User: The target is the GIY-YIG domain of UvrABC system protein C from Mesoplasma florum: SKPGCYLYLNKDKHVIYVGKAKNLKKRVSSYFDRAQNLKTTRLVREIADLEYFVVSNEKESLLLEENLIKKYRPKYNV

The starting minibinder, 71 residues long, is: QIIDYRVRPPRDADGDDVRLDVDAPAFSPGVYKFIRIFNNPKTGSLRAVVYRADGSRELVASEDEILAAFD

Predicted starting complex, target first:
Amino acid sequence: SKPGCYLYLNKDKHVIYVGKAKNLKKRVSSYFDRAQNLKTTRLVREIADLEYFVVSNEKESLLLEENLIKKYRPKYNV
Amino acid sequence: QIIDYRVRPPRDADGDDVRLDVDAPAFSPGVYKFIRIFNNPKTGSLRAVVYRADGSRELVASEDEILAAFD
């Protein structure tokens, strides 16, 4: 029910994707469901760790996403 | 010894990965909770460390507990 941002990291602890969600719990649950299926994309096969930043509202999540993308320049973000 | 959790988390006396002793990330403005999710290599089950802005930390060890940490 809380918004925020998430990081997918590879085995070397590099941030390879930054995402934002209006409902982090739903996004995490969706990831667990995909982990039960075969990994089908390069991104999903590369994920080793997950990190989640919980914020108070969607405005904060948008600002955080922008800062994380600028900071990490993750290879799977456009 | 400085432990780099990004390469290999430390283990407790039972051989489980323990991430409670890693430093919390610097909290960006607006972030009040940070959650790191990883697999327990001994059991194959999911583990997570919940970091709060007040410096408190909590290890959770089941999918239901991990999901509840996002409430």

Where do they meet?

Reply: The binder's first strand pairs with the target's strand at L50, Y52 and V54, while its first helix rests against target L24, K25, V28, S29 and F32. The structures, and whether an edit helps, hurts or changes nothing, are computed rather than measured. Each mutant is built on and compared with the best design so far.

User: Binder F70, in the helix, nestles among target L24, K25, V28 and Y52. Up, down or flat: how does F70W affect predicted binding?

Reply: Down, by a lot. No reliable bound pose emerges. The larger indole may not fit the space that holds a phenyl ring.

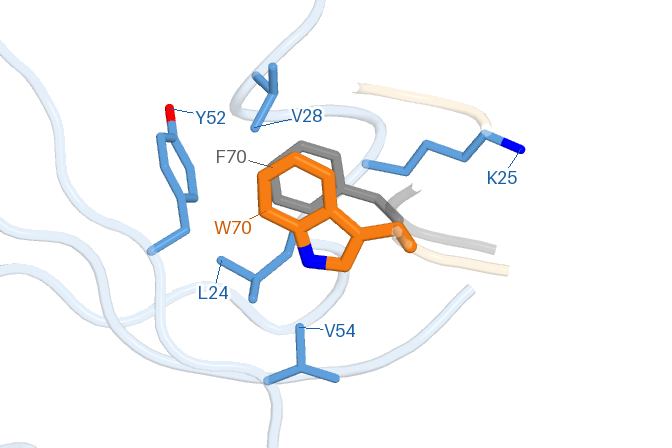
F70W beside target L24, K25, V28, Y52 and V54, with the old side chain gray, the new one orange and target residues blue. In every panel, a dashed line is a polar contact in that particular model; only those that persist from model to model count as bonds in the text.

User: E63S+F70G changes that ring and binder E63, a helix residue against target F32. Does predicted binding go down?

Reply: Yes, it falls steeply. The binder cannot be placed with confidence. Glycine removes the ring's packing and tends to loosen helices, a plausible cause, though E63S may contribute.

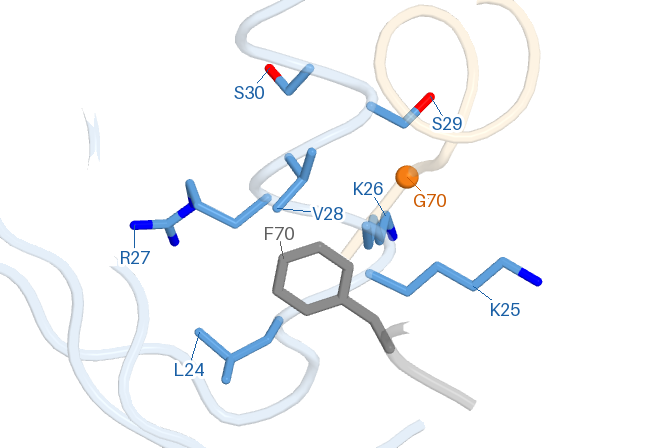
F70G, laid onto the earlier design's pose, near target L24, K25 and V28.

User: Binder R36, on the first strand, forms a salt bridge with target E51, and E63 touches target F32. In what direction, if any, would R36E+E63V move binding?

Reply: Sharply downward, in the prediction. There is no trustworthy pose. Glutamate beside target E51 probably brings repulsion, but its effect cannot be separated from the valine's.

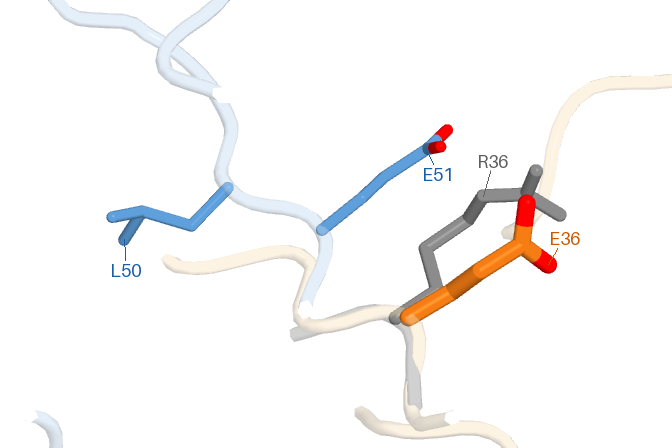
R36E with target L50 and E51.

User: Binder loop residue G30 only grazes target V54, V55, S56 and E60. With the F70 ring also replaced, is G30Y+F70D predicted up, down or flat?

Reply: Far down. The bound arrangement becomes uncertain. Aspartate is likely a poor match for the largely nonpolar patch around target V28, and tyrosine could also strain the loop.

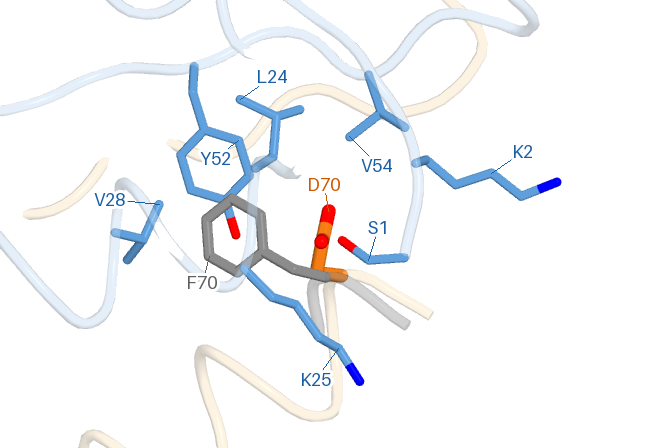
F70D among target L24, K25, V28 and Y52.

User: Binder L67 lies in the helix against target K25, V28, S29 and F32, while R36 pairs with target E51. Is binding expected to drop after R36H+L67D?

Reply: Yes, heavily. No dependable pose remains. Burying a charge against target V28 and F32 could be enough, so this says little about histidine alone.

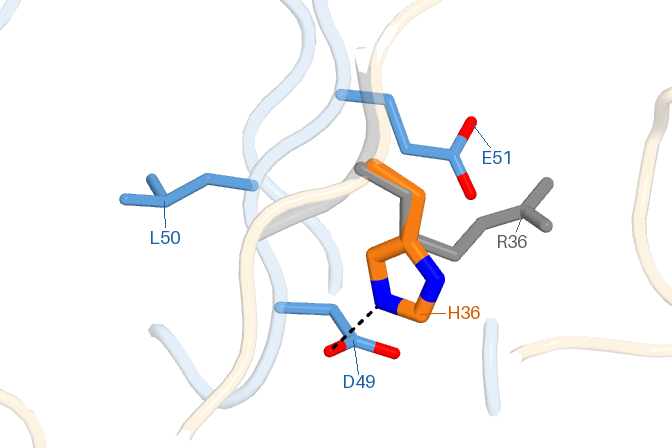
R36H with target D49, L50 and E51.

User: Binder I37, on the first strand, makes a backbone hydrogen bond to target L50 and touches L50 and Y52. Which way, if any, would I37L move binding?

Reply: Downward, as modelled. Leucine keeps those contacts, but the pose shifts, and binder F27 meets target L64 and L68. Isoleucine's beta branching may suit this strand better.

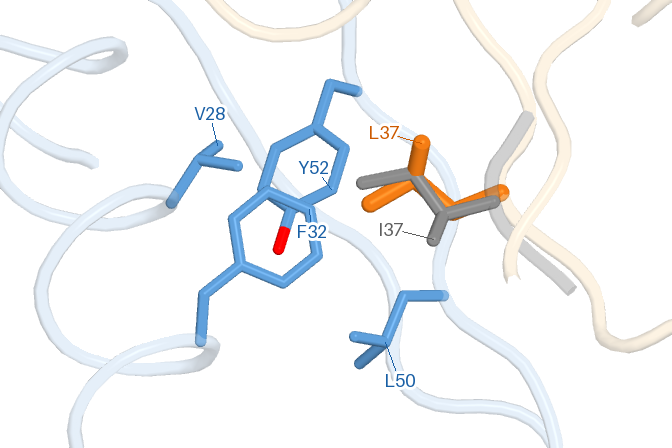
I37L among target V28, F32, L50 and Y52.

User: On the same strand, binder F34 rests on target E51 and F53. Up, down or flat for F34I?

Reply: Up, by prediction, so F34I is carried forward. Isoleucine touches the same two residues, and binder R19 gains a salt bridge to target D49. A compact, strand-favoring side chain may seat the paired strands more comfortably.

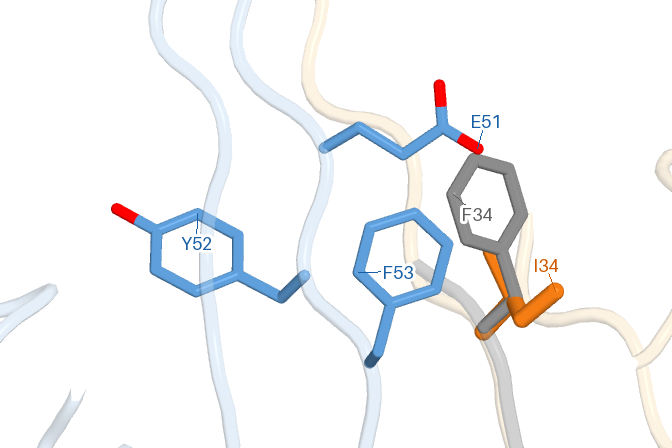
F34I with target E51, Y52 and F53.

User: Further along that strand, binder N39 just brushes target A48 and D49. Does N39F lower predicted binding?

Reply: Yes, greatly. Phenylalanine finds no lasting contact, and the binder shifts. Its Y32 reaches target L64, but its V31 leaves target F53 and L64, and its R19 stops packing against target K13. The ring may be too bulky for the original pose.

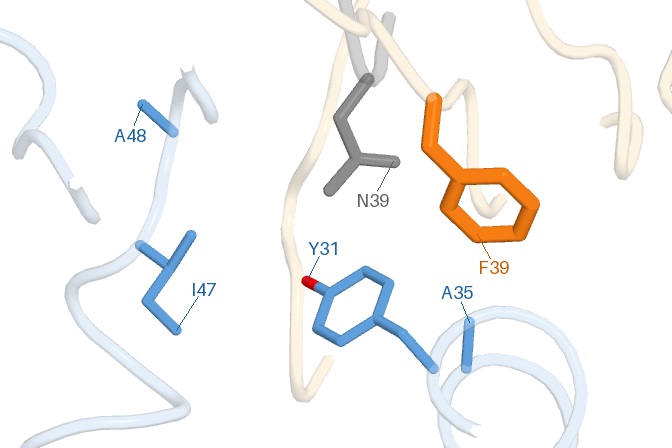
N39F near target Y31, A35, I47 and A48.

User: Binder I37 sits against target L50 and Y52, and L46, on the binder's second strand, against target F32. In what direction, if any, would I37N+L46S move binding?

Reply: Steeply downward, as computed, and the pose is no longer reliable. Two polar replacements probably leave this greasy surface poorly covered, though neither can be blamed alone.

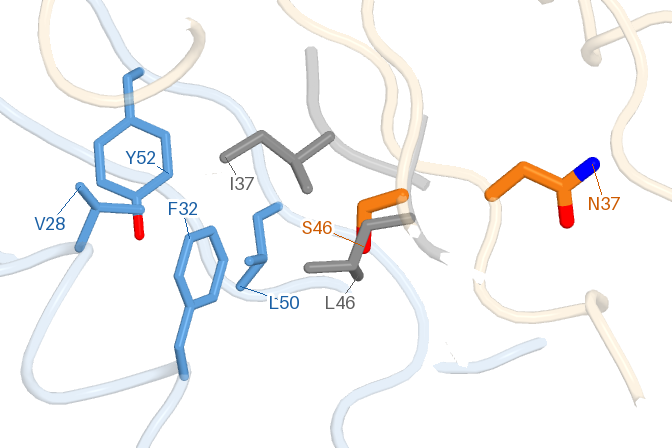
I37N+L46S, laid onto the earlier design's pose, with target V28, F32, L50 and Y52.

User: N39F+D71Q changes N39, beside target A48 and D49, and the binder's last residue, which forms a salt bridge with target K25. Up, down or flat?

Reply: Far down, in the prediction. The pose shifts, with F39 only skimming target A48 and Q71 skimming target K2 and K25. The salt bridges to target K25 and D49 are gone. Since N39F alone is already costly, the share of D71Q is unclear.

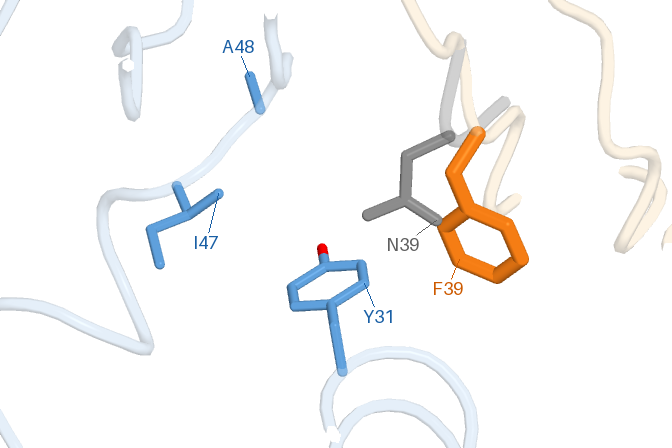
N39F near target Y31, I47 and A48.

User: Binder P29, in a loop, has no consistent contact with the target. Does predicted binding fall after P29H?

Reply: No, it stays about level, and the edit is not kept. Histidine just reaches target E60, while binder R19 loses its packing against target K13. The position seems too peripheral for this swap to matter.

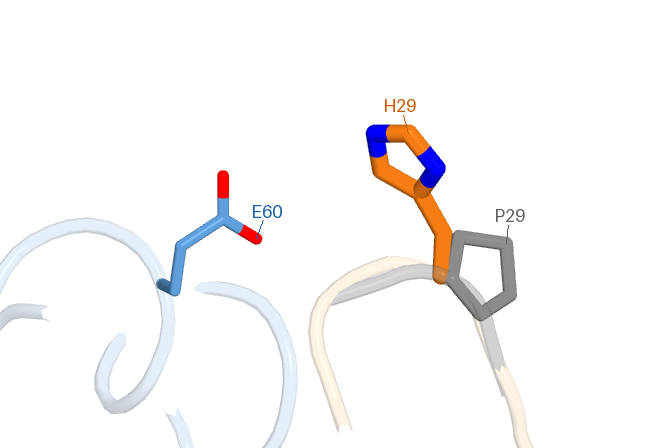
P29H near target E60.

User: Binder I34 lies on target E51 and F53. Which way, if any, would I34Y move binding?

Reply: Strongly downward, as modelled. Tyrosine touches both and adds a hydrogen bond to target E51, but the binder moves. Its R19 loses packing with target K13 and the bridge to D49, and its V31 leaves target F53. Both aromatics trail isoleucine here, which suggests limited room.

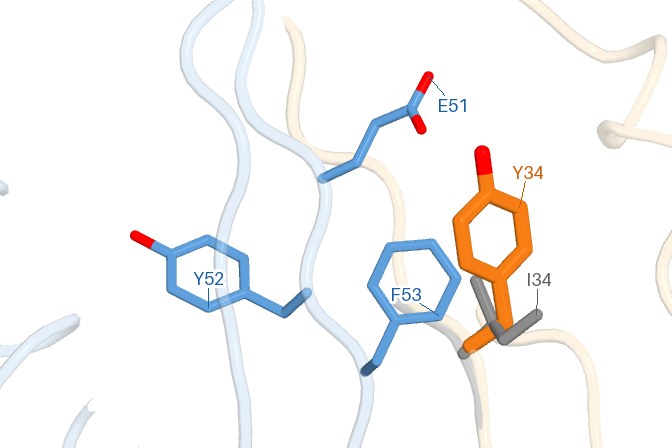
I34Y with target E51, Y52 and F53.

User: Next door, binder K33 touches target V54 and shares a backbone hydrogen bond with it. Is K33R predicted up, down or flat?

Reply: Essentially flat, so lysine stays. Arginine makes the same contacts, probably because it is similarly long and charged and the hydrogen bond uses only the backbone.

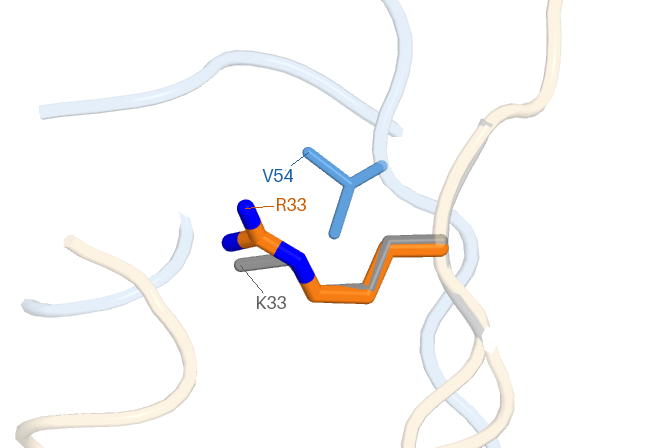
K33R beside target V54.

User: Binder loop residue R19 bridges to target D49 but also lies against the like-charged target K13. Is R19P expected to lower binding?

Reply: No, it holds roughly level, and arginine is retained. Proline makes no persistent target contact. Losing an attraction and a repulsion may cancel out, or this loop may simply contribute little.

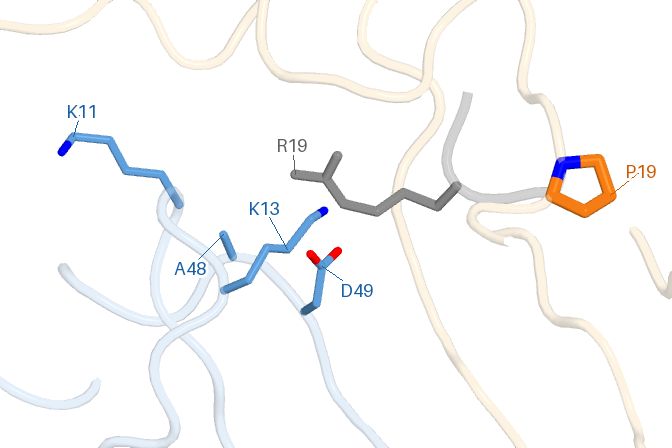
R19P near target K11, K13, A48 and D49.

User: Binder R36 still has its salt bridge to target E51. In what direction, if any, would R36H alone move binding?

Reply: Upward, by prediction, and it joins F34I in the best design so far. Histidine touches and hydrogen bonds to both target D49 and E51, while binder R19 parts from target K13 and D49. The shorter side chain may fit neatly between the two acids. That points toward L67D as the trouble in R36H+L67D, although that mutant also lacks F34I.

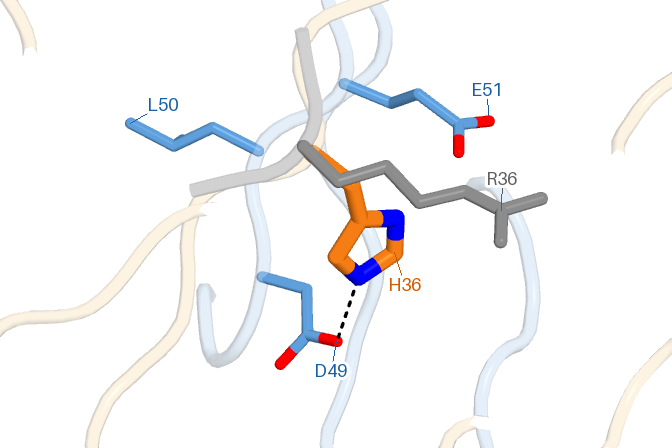
R36H with target D49, L50 and E51.

User: Binder Y32, on the first strand, touches target V54 and V55 and makes a backbone hydrogen bond to V54. Binder E63 meets target F32. Up, down or flat for Y32E+E63L?

Reply: Up, as computed, and both edits are carried forward. E32 keeps the backbone bond, touches target S56 and forms a salt bridge with target K2. L63 rests on target F32, which binder L67 now leaves, and binder R19 is again near target K13. The new charge pair, a more nonpolar partner for F32, or both could explain the gain.

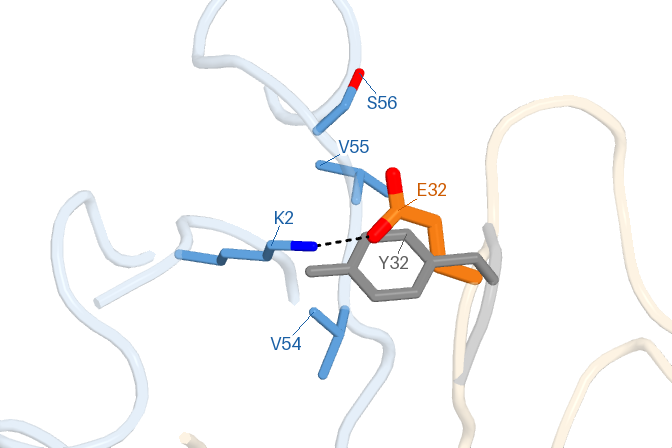
Y32E with target K2, V54, V55 and S56.

User: Binder V60, on the third strand, makes no regular target contact. Does V60L send predicted binding down?

Reply: No, it is about unchanged, so valine stays. Leucine likewise stays off the target. Binder Q1 gains a backbone hydrogen bond to target R45, with no evident benefit.

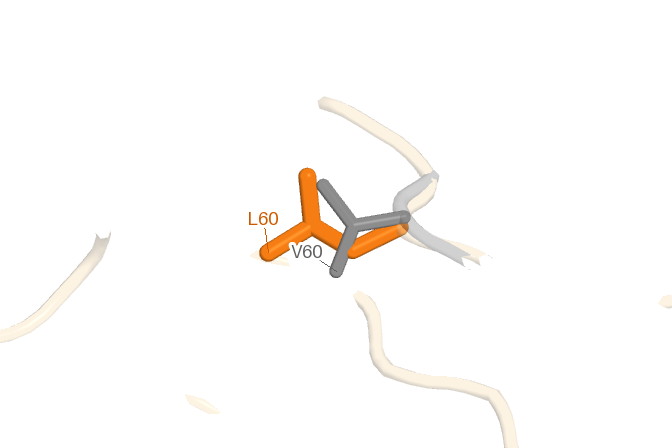
V60L, with no target residue close enough to be drawn.

User: Which design comes out best overall?

Reply: Y32E+F34I+R36H+E63L, which is predicted to bind far better than the start and has a confidently modelled interface. Its sequence is: QIIDYRVRPPRDADGDDVRLDVDAPAFSPGVEKIIHIFNNPKTGSLRAVVYRADGSRELVASLDEILAAFD

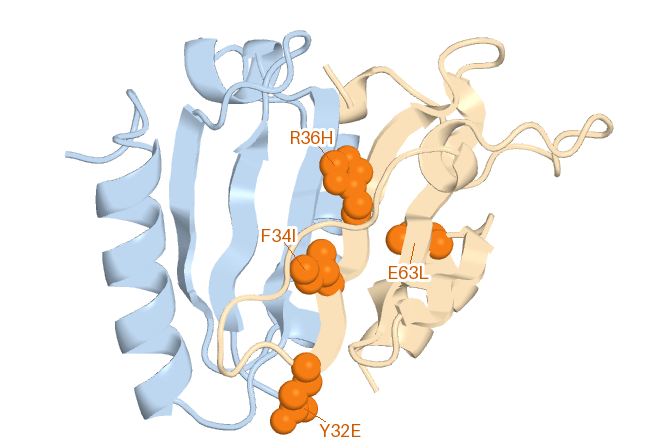
The whole final complex, with the target pale blue, the binder pale orange and the side chains that differ from the start as orange spheres.

User: What does this target want from a binder?

Reply: The predictions favor a binder strand whose backbone pairs with target L50, Y52 and V54. Along it, they prefer isoleucine at 34 and 37, and histidine at 36 to engage target D49 and E51. Glutamate at 32, facing target K2, is favored in combination with leucine at 63.

They also favor nonpolar cover for the target's helix: binder L46 and L63 on target F32, L67 on target V28, and F70 among target L24, K25, V28 and Y52. At the edges, binder D71 pairs with target K25, V31 rests on target F53 and L64, and Q1 and I2 make backbone bonds to target I47, though no mutant isolates their worth.

They disfavor aromatics at binder 34, phenylalanine at 39, leucine at 37 and tryptophan at 70. Paired edits also caution against glycine or aspartate at 70, acids at 36 or 67, and polar side chains at 37 and 46. The swaps at 19, 29, 33 and 60 make little predicted difference.